Scientist: How does a small helical protein grip a surface that mixes exposed hydrophobic side chains with charged ones? It has to cover the former without leaving the latter short of partners. Our target is a Ras-related Rab protein, and the design is an 80-residue minibinder.

The target sequence is: MGGRDHLFKVLVVGDAAVGKTSLVQRYSQDSFSKHYKSTVGGETSPRGRGGPPRVGSRGFRGLGSFLGSGMDFALKVLQWSDSEMVRLQLWDIAGQERFTSMTRLYYRDASACVIMFDVTNATTFSNSQRWKQDLDSKLTLPNGEPVPCLLLANKCDLSPWAVSRDQVDRFSKENGFTGWTETSVKENKNINEAMRVLIEKMMSNSREDMSLSTQGDYINLQTKASSSWACC

The starting binder is: SSEEDEEDIRQLIALIRRIIRKLREVSDEKERKIVIGQLESTIMMAEQFLRKFPDMSPENRKELEDVRKEAKEELDEALQ

Computed backbone of the complex, before any changes:
Amino acid sequence: MGGRDHLFKVLVVGDAAVGKTSLVQRYSQDSFSKHYKSTVGGETSPRGRGGPPRVGSRGFRGLGSFLGSGMDFALKVLQWSDSEMVRLQLWDIAGQERFTSMTRLYYRDASACVIMFDVTNATTFSNSQRWKQDLDSKLTLPNGEPVPCLLLANKCDLSPWAVSRDQVDRFSKENGFTGWTETSVKENKNINEAMRVLIEKMMSNSREDMSLSTQGDYINLQTKASSSWACC
Amino acid sequence: SSEEDEEDIRQLIALIRRIIRKLREVSDEKERKIVIGQLESTIMMAEQFLRKFPDMSPENRKELEDVRKEAKEELDEALQ
Repeated sequence: MGGRDHLFKVLVVGDAAVGKTSLVQRYSQDSFSKHYKSTVGGETSPRGRGGPPRVGSRGFRGLGSFLGSGMDFALKVLQWSDSEMVRLQLWDIAGQERFTSMTRLYYRDASACVIMFDVTNATTFSNSQRWKQDLDSKLTLPNGEPVPCLLLANKCDLSPWAVSRDQVDRFSKENGFTGWTETSVKENKNINEAMRVLIEKMMSNSREDMSLSTQGDYINLQTKASSSWACC
Repeated sequence: SSEEDEEDIRQLIALIRRIIRKLREVSDEKERKIVIGQLESTIMMAEQFLRKFPDMSPENRKELEDVRKEAKEELDEALQ
């Protein structure tokens, strides 16, 4: 038992079929992770890193299909350091991809957001702006700024992309995202790395150290694969 | 507002009860593990709400405390 437990609520939103439920299931299938920081490099284990087995979204959604009435979420537990545990509530709106009608319980107390789109579907990309604007209208940090929000360009194992990386980069910056990266739930690509960035932001914000600069700091996830956040 | 907060508390109580029912009904082992995680998460939410809303109505406080206790008992049993 670590000396400090941190509970963070993360909203995972986006159009239907962009992979929200699969991401939540895949990322949370092991509800207890080892020391997250630099020891993630311990992924050099003999099991390889092609990704753990896919966890279909079925297990998560098969529990009731109550999305309109019973909110879907999962718990991910990480040993963040020798003395810190991080517990993430990952809230998924699967099946309710309308821009209205989400209950206040979904939004309240969320510390960060993930907005996903499908790289092969330009409509899901353009709709990410509406998701971002809606979330910004409902969620702010104590200092009044929007909560951290990552944009995930999912299904990056598929080609061709319906939008260019330059378009995504401009869109992310213009709409105030903390950063963006490509992901593939199928190949378990960049999911852990993206979530680590988000957790670091949430941890920094929870210290209440007046780190207002975290809202203005853009994180370039494209140059940051699996080690320090500095390129090279 | 206070009335909006009381409604959020009622929705959390209902959510916890629904997850307890799901846990009692689930037979698939993978689904069961997912529901266990959901239950753990809602217990933590209940604890946060109890701290965050010291002025919540006595009725909601009692119900939330009761359902949290029931959720913990169900969680302990499920982890056998």

Colleague: All the structures and outcomes here come from computational prediction, with no experimental check. Initially, acidic residues on the binder's first helix pair with target Arg104 and Arg108, while its second helix lies across target Leu7, Phe73, Gln89 and Trp91. Each step is compared with the working design, the best so far.

Scientist: What about glutamine 48 to arginine? This second-helix glutamine only grazes target Leu7.

Colleague: It ranks better and becomes the working design. Arginine packs against Leu7 and hydrogen-bonds to its backbone, so longer reach probably helps. The binder also shifts, bringing its Leu15 onto target Trp91 as its Met45 moves off.

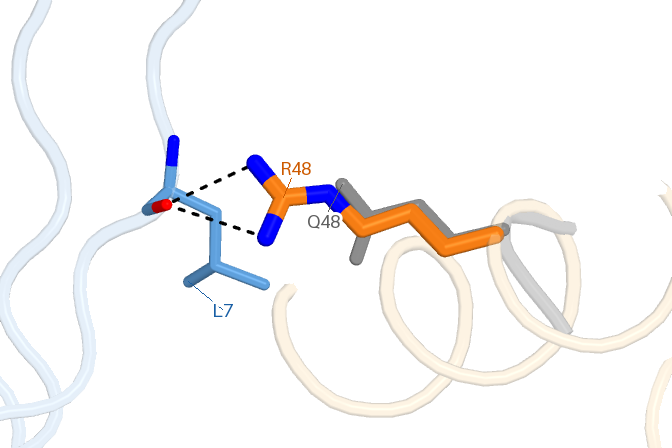
Glutamine 48 to arginine beside target Leu7, with the old side chain gray, the new one orange and target residues blue. Here and below, any dashes link polar atoms that lie close in one sampled model; the description keeps to bonds found in a majority of the models.

Scientist: And valine 35 to threonine with glutamate 40 to leucine? The valine has no stable contact; the glutamate forms a salt bridge with target Arg87.

Colleague: Predicted affinity is far lower. Threonine remains unengaged, and leucine meets target Leu75. Giving up the salt bridge may be costly, though neither substitution is tested alone.

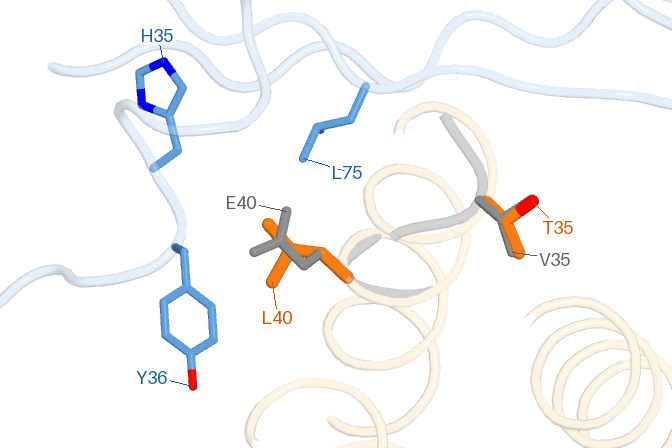
Glutamate 40 to leucine and valine 35 to threonine, with target His35, Tyr36 and Leu75.

Scientist: Take isoleucine 36 to leucine, methionine 45 to isoleucine and lysine 52 to tyrosine. Ile36 has no lasting partner, Met45 brushes target Leu7, Gln89 and Leu105, and Lys52 pairs with target Asp109 near Arg108.

Colleague: That brings a large predicted loss. Leu36 reaches target Phe32 and Ile45 packs on Gln89, but Tyr52 finds nothing. The lost charge pair could contribute, as could the first helix slipping off target Leu105 and Trp91.

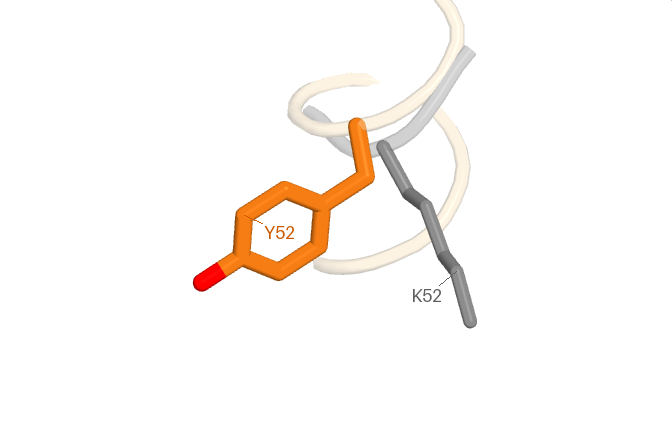
Lysine 52 to tyrosine, with no target residue near enough to show.

Scientist: How about glutamine 38 to phenylalanine with serine 41 to glutamine? Gln38 rests on target Phe73 and hydrogen-bonds to its backbone; Ser41 hydrogen-bonds to target Gln89.

Colleague: The pair ranks far worse. Phe38 touches target Leu63, Phe66, Phe73 and Leu75, and Gln41 still bonds to Gln89. But phenylalanine cannot make that backbone hydrogen bond, and the added bulk may explain why binder Leu15 leaves Phe73 and Trp91.

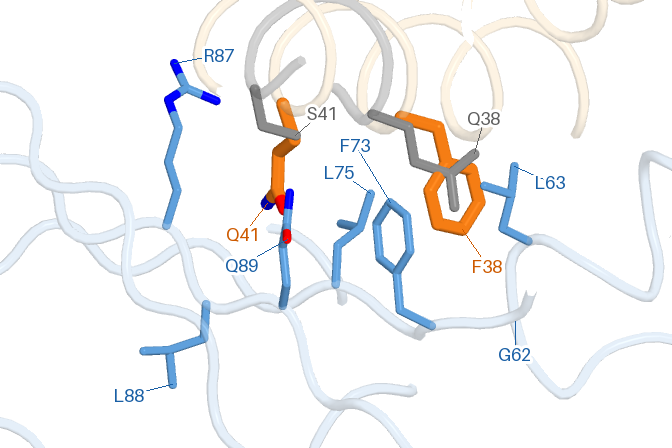
Glutamine 38 to phenylalanine and serine 41 to glutamine, among target Leu63, Phe73, Leu75 and Gln89.

Scientist: What of glutamate 47 to asparagine with phenylalanine 53 to leucine? The glutamate holds nothing steadily, and the phenylalanine, in a loop, leans on target Arg108.

Colleague: Predicted affinity is higher, and both are carried forward. Asn47 has no steady partner, and Leu53 hardly reaches Arg108. Binder Lys52 no longer sits near that arginine, perhaps easing repulsion, but the contacts offer no clear explanation.

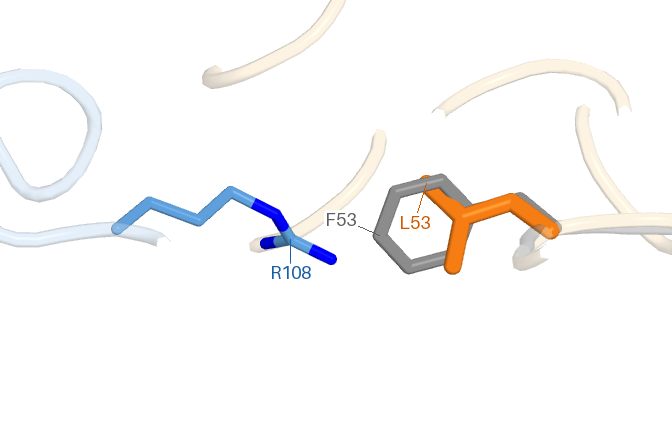
Phenylalanine 53 to leucine beside target Arg108.

Scientist: Consider leucine 15 to lysine, arginine 18 to alanine and valine 26 to alanine. Leu15 now skims target Met71, Phe73 and Trp91, Arg18 skims Ser69 and Met71, and Val26 has no regular contact.

Colleague: This ranks worse. Lysine lies against Met71 and Trp91, while neither alanine engages. A charge in such hydrophobic surroundings is one plausible cause.

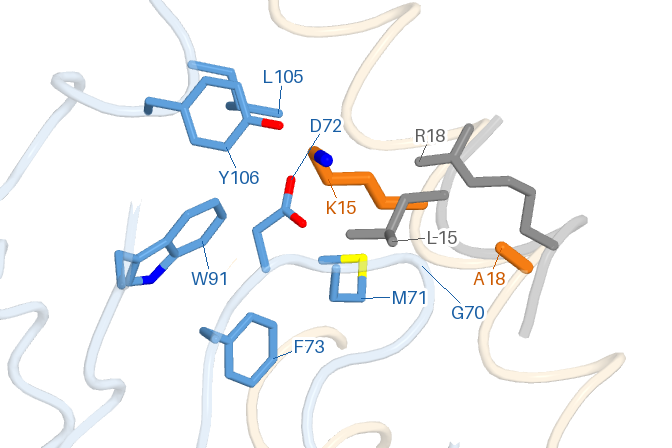
Leucine 15 to lysine and arginine 18 to alanine, near target Met71, Phe73 and Trp91.

Scientist: Suppose we combine glutamate 4 to aspartate, glutamate 31 to aspartate and leucine 53 to glutamate? Glu4 forms a salt bridge with target Arg104, while Glu31 and Leu53 lightly touch target Gly62 and Arg108, respectively.

Colleague: The predicted loss is large. Glu53 gains a salt bridge to Arg108, but the shorter Asp4 touches Arg104 without one, and Asp31 sets its charge against hydrophobic target Leu63. Either aspartate might outweigh the new pairing.

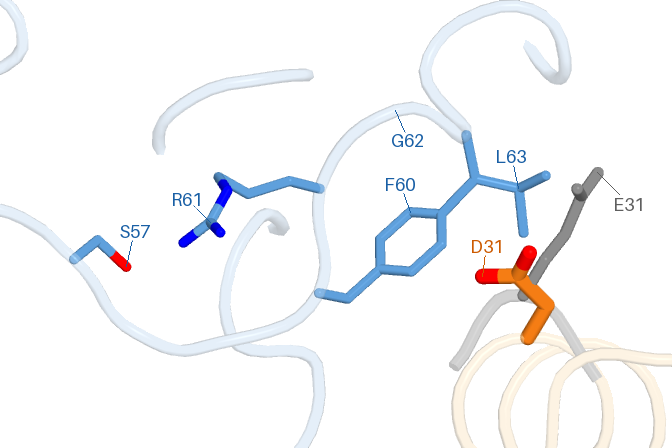
Glutamate 31 to aspartate near target Arg61, Gly62 and Leu63.

Scientist: What does isoleucine 34 to tyrosine do? The isoleucine sits against target Leu63.

Colleague: It ranks about the same and is not kept. Tyrosine packs on target Phe32 and Leu75 and hydrogen-bonds to the Leu75 backbone, apparently trading one contact patch for a comparable one.

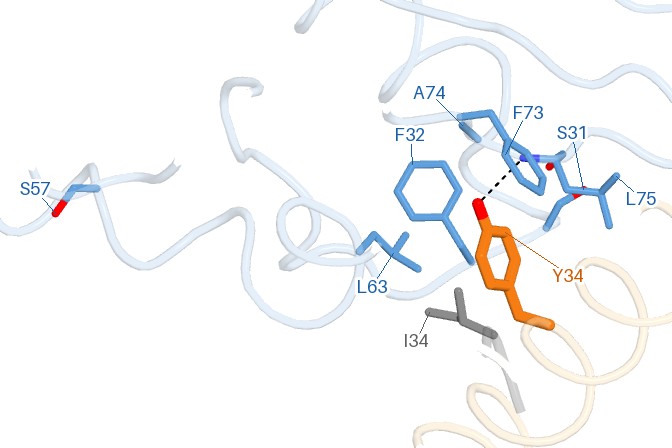
Isoleucine 34 to tyrosine among target Phe32, Leu63 and Leu75.

Scientist: And glutamate 31 to aspartate, serine 41 to leucine and phenylalanine 49 to tryptophan? Glu31 grazes target Gly62, Ser41 bonds to Gln89, and Phe49 lies along Arg108.

Colleague: Predicted affinity is lower. Asp31 again meets target Leu63, Leu41 packs on Phe73 and Gln89, and Trp49 covers Leu105 and Arg108. The extra packing may not repay the serine's lost hydrogen bond or the awkwardly placed charge.

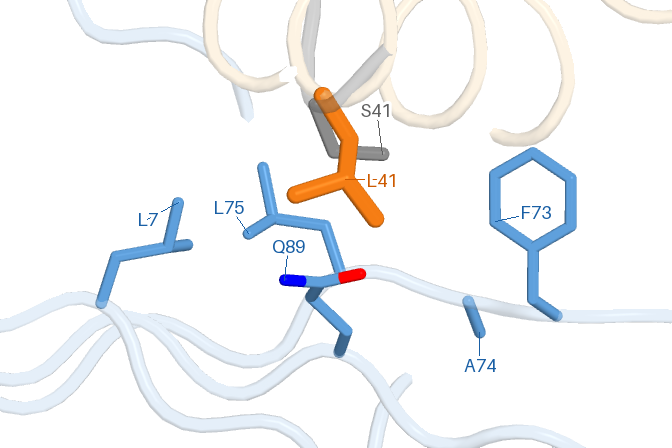
Serine 41 to leucine near target Phe73 and Gln89.

Scientist: How do aspartate 5 to asparagine, arginine 18 to lysine and phenylalanine 49 to leucine fare? Asp5 forms salt bridges with target Arg104 and Arg108, Arg18 brushes Ser69 and Met71, and Phe49 rests on Arg108.

Colleague: Together they rank worse. Asn5 hydrogen-bonds to Arg108, Lys18 pairs with target Asp72, and Leu49 stays on Arg108. Losing either a charge or an aromatic ring beside that arginine could matter.

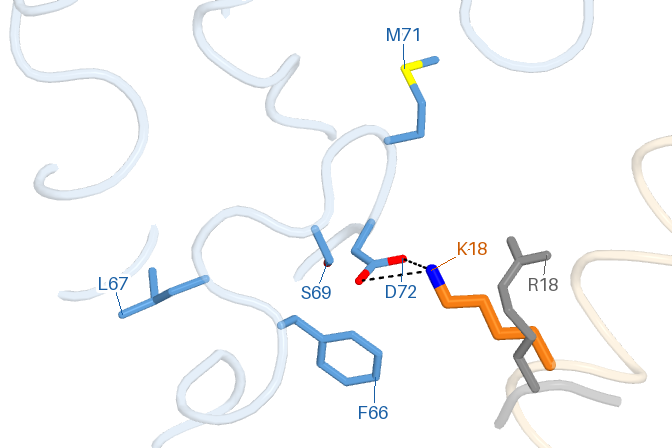
Arginine 18 to lysine near target Ser69, Met71 and Asp72.

Scientist: Then what about aspartate 5 to asparagine alone, at the position bridging those target arginines?

Colleague: Predicted affinity is essentially unchanged, so the aspartate stays. A hydrogen bond to Arg108 seems sufficient, perhaps because binder Glu4 and Asp8 supply negative charge nearby. That points to positions 18 or 49 for the previous loss.

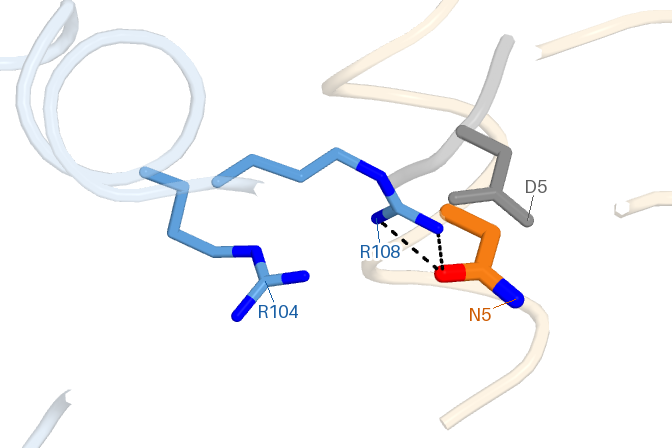
Aspartate 5 to asparagine beside target Arg104 and Arg108.

Scientist: Take lysine 22 to alanine, phenylalanine 49 to serine and arginine 51 to leucine. Lys22 has no consistent partner, Phe49 packs on target Arg108, and Arg51 just reaches target Asp217.

Colleague: The result is a predicted loss. None of the new residues holds a contact. Every replacement of Phe49 has accompanied a loss, suggesting its ring suits Arg108, though other substitutions always come along.

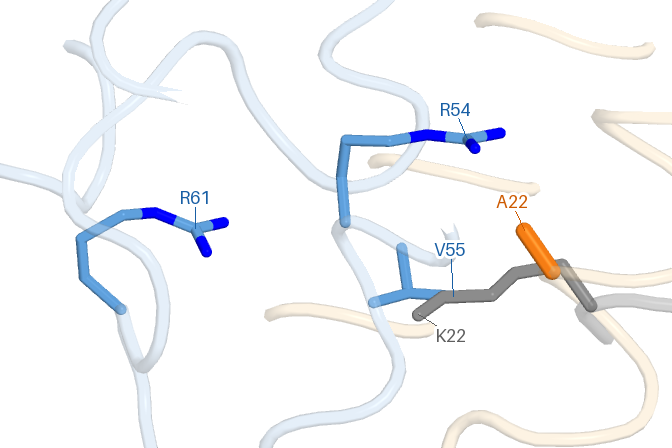
Lysine 22 to alanine, with target Arg54, Val55 and Arg61.

Scientist: What about glutamine 11 to lysine, leucine 12 to tyrosine and arginine 51 to lysine? Gln11 packs on target Leu105, Leu12 grazes it, and Arg51 grazes Asp217.

Colleague: The ranking barely moves, and the working design stands. Lys11 turns to target Met71 and Met102, Tyr12 brushes Gln89 and Leu105, and Lys51 brushes Thr214. These look like even exchanges.

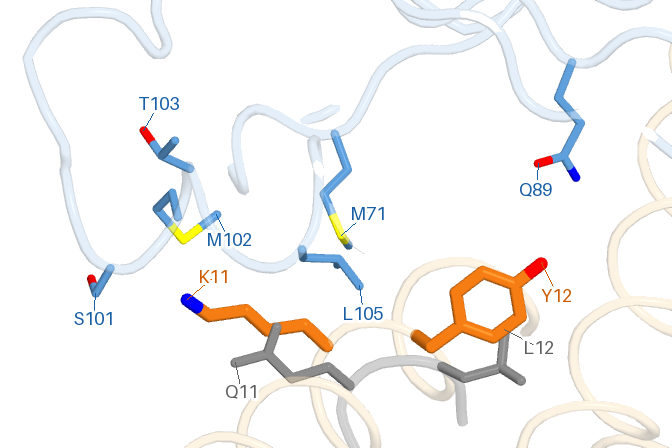
Glutamine 11 to lysine and leucine 12 to tyrosine, near target Met71, Met102 and Leu105.

Scientist: And lysine 33 to alanine, where the lysine makes no sustained contact?

Colleague: There is no real predicted change, so it is left out. Alanine only skims target Phe32 and Tyr36, and the lysine probably contributes little here.

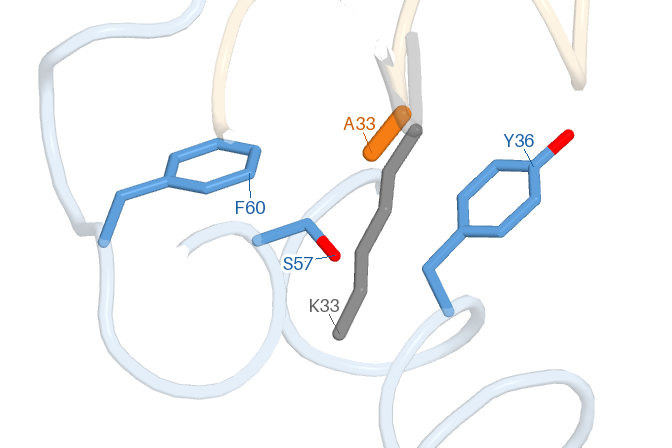
Lysine 33 to alanine near target Tyr36, Ser57 and Phe60.

Scientist: Consider aspartate 5 to tyrosine, aspartate 8 to leucine and methionine 45 to asparagine. Both aspartates pair with target Arg104 and Arg108, and the methionine packs on Gln89.

Colleague: It ranks far worse, and the binder has no reliably predicted placement, so new contacts cannot be read. Removing both acids may strand the arginines, although losing the methionine could also hurt.

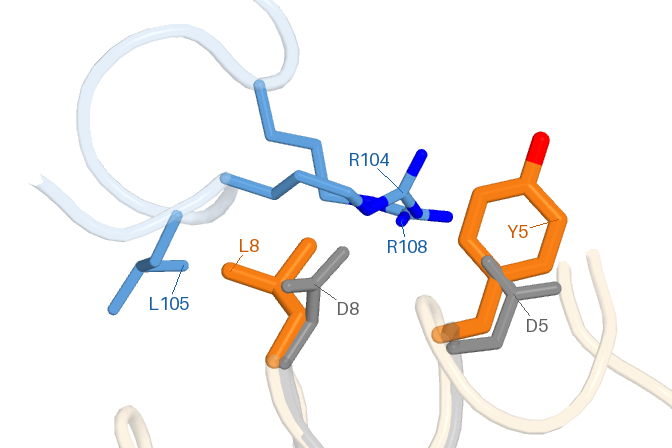
Aspartate 8 to leucine and aspartate 5 to tyrosine, overlaid on the earlier pose beside target Arg104, Leu105 and Arg108.

Scientist: What happens with isoleucine 19 to valine? The isoleucine packs against target Phe73.

Colleague: Predicted affinity is much lower. Valine, just one carbon smaller, loses that contact, and the binder shifts. Reaching the aromatic ring appears important.

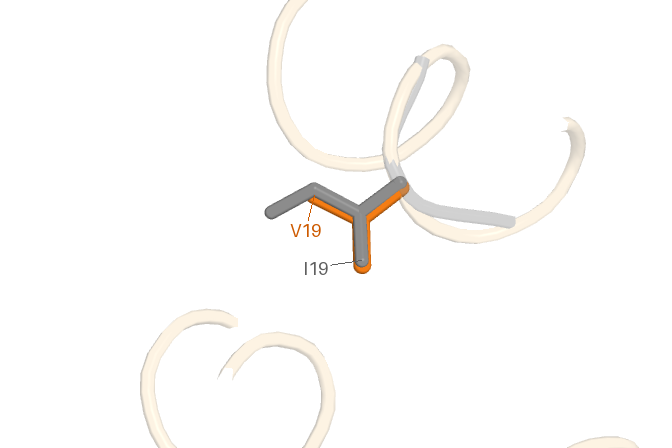
Isoleucine 19 to valine, with no target residue within drawing range.

Scientist: How about isoleucine 16 to leucine, isoleucine 34 to tyrosine and methionine 44 to isoleucine? Ile16 has no steady partner, Ile34 touches target Leu63, and Met44 lies on target Asp5, Leu7 and Arg87.

Colleague: This gives a predicted gain, and all are kept. Leu16 remains unengaged. Tyr34 packs on target Leu63, Phe66 and Leu75 and bonds to the Leu75 backbone, while Ile44 joins target Leu7, Tyr218 and Leu221. Binder Asn47 now bonds to the target's Asp217 backbone, and binder Lys22 pairs with target Asp72. Since the tyrosine alone is neutral, the gain presumably needs one or both companions, perhaps through engaging the target helix bearing Tyr218.

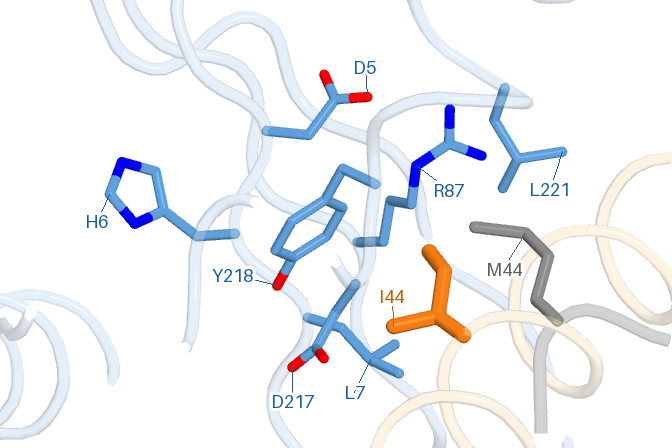
Methionine 44 to isoleucine among target Leu7, Arg87, Tyr218 and Leu221.

Scientist: Which design comes out best overall?

Colleague: That one, which ranks far better than the start and has a confidently predicted interface. It carries Leu16, Tyr34, Ile44, Asn47, Arg48 and Leu53.

Its sequence is: SSEEDEEDIRQLIALLRRIIRKLREVSDEKERKYVIGQLESTIIMANRFLRKLPDMSPENRKELEDVRKEAKEELDEALQ

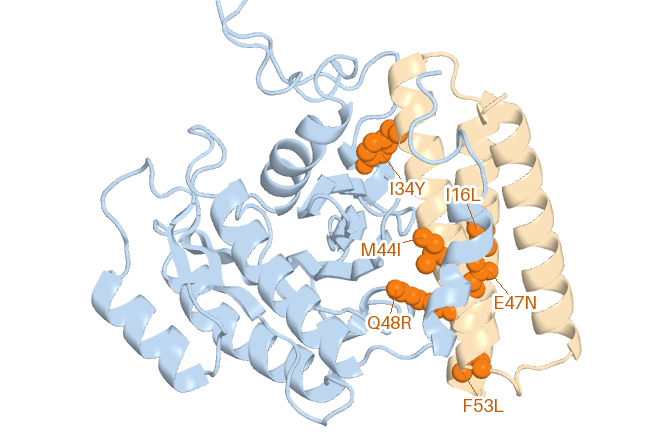
The final complex, with the target pale blue, the binder pale orange and side chains that differ from the start as orange spheres.

Scientist: So what does this target want from a binder?

Colleague: The clearest evidence favors isoleucine at binder position 19, reaching target Phe73, and arginine at 48, which bonds to the target's Leu7 backbone and ultimately pairs with Asp217. From combined substitutions, and so less certainly, the predictions favor binder Glu4 and Asp8 facing the target arginines, Glu40 opposite Arg87, and Phe49 along Arg108. They also favor hydrophobic side chains at binder positions 15, 44 and 45, Tyr34 in that company, and hydrogen bonding from binder Gln38 and Ser41. Positions 5 and 33 tolerate asparagine and alanine, respectively.

The predictions argue against shortening Ile19, stripping the acidic cluster, placing charges against hydrophobic patches, or trading the central hydrogen bonds for bulk.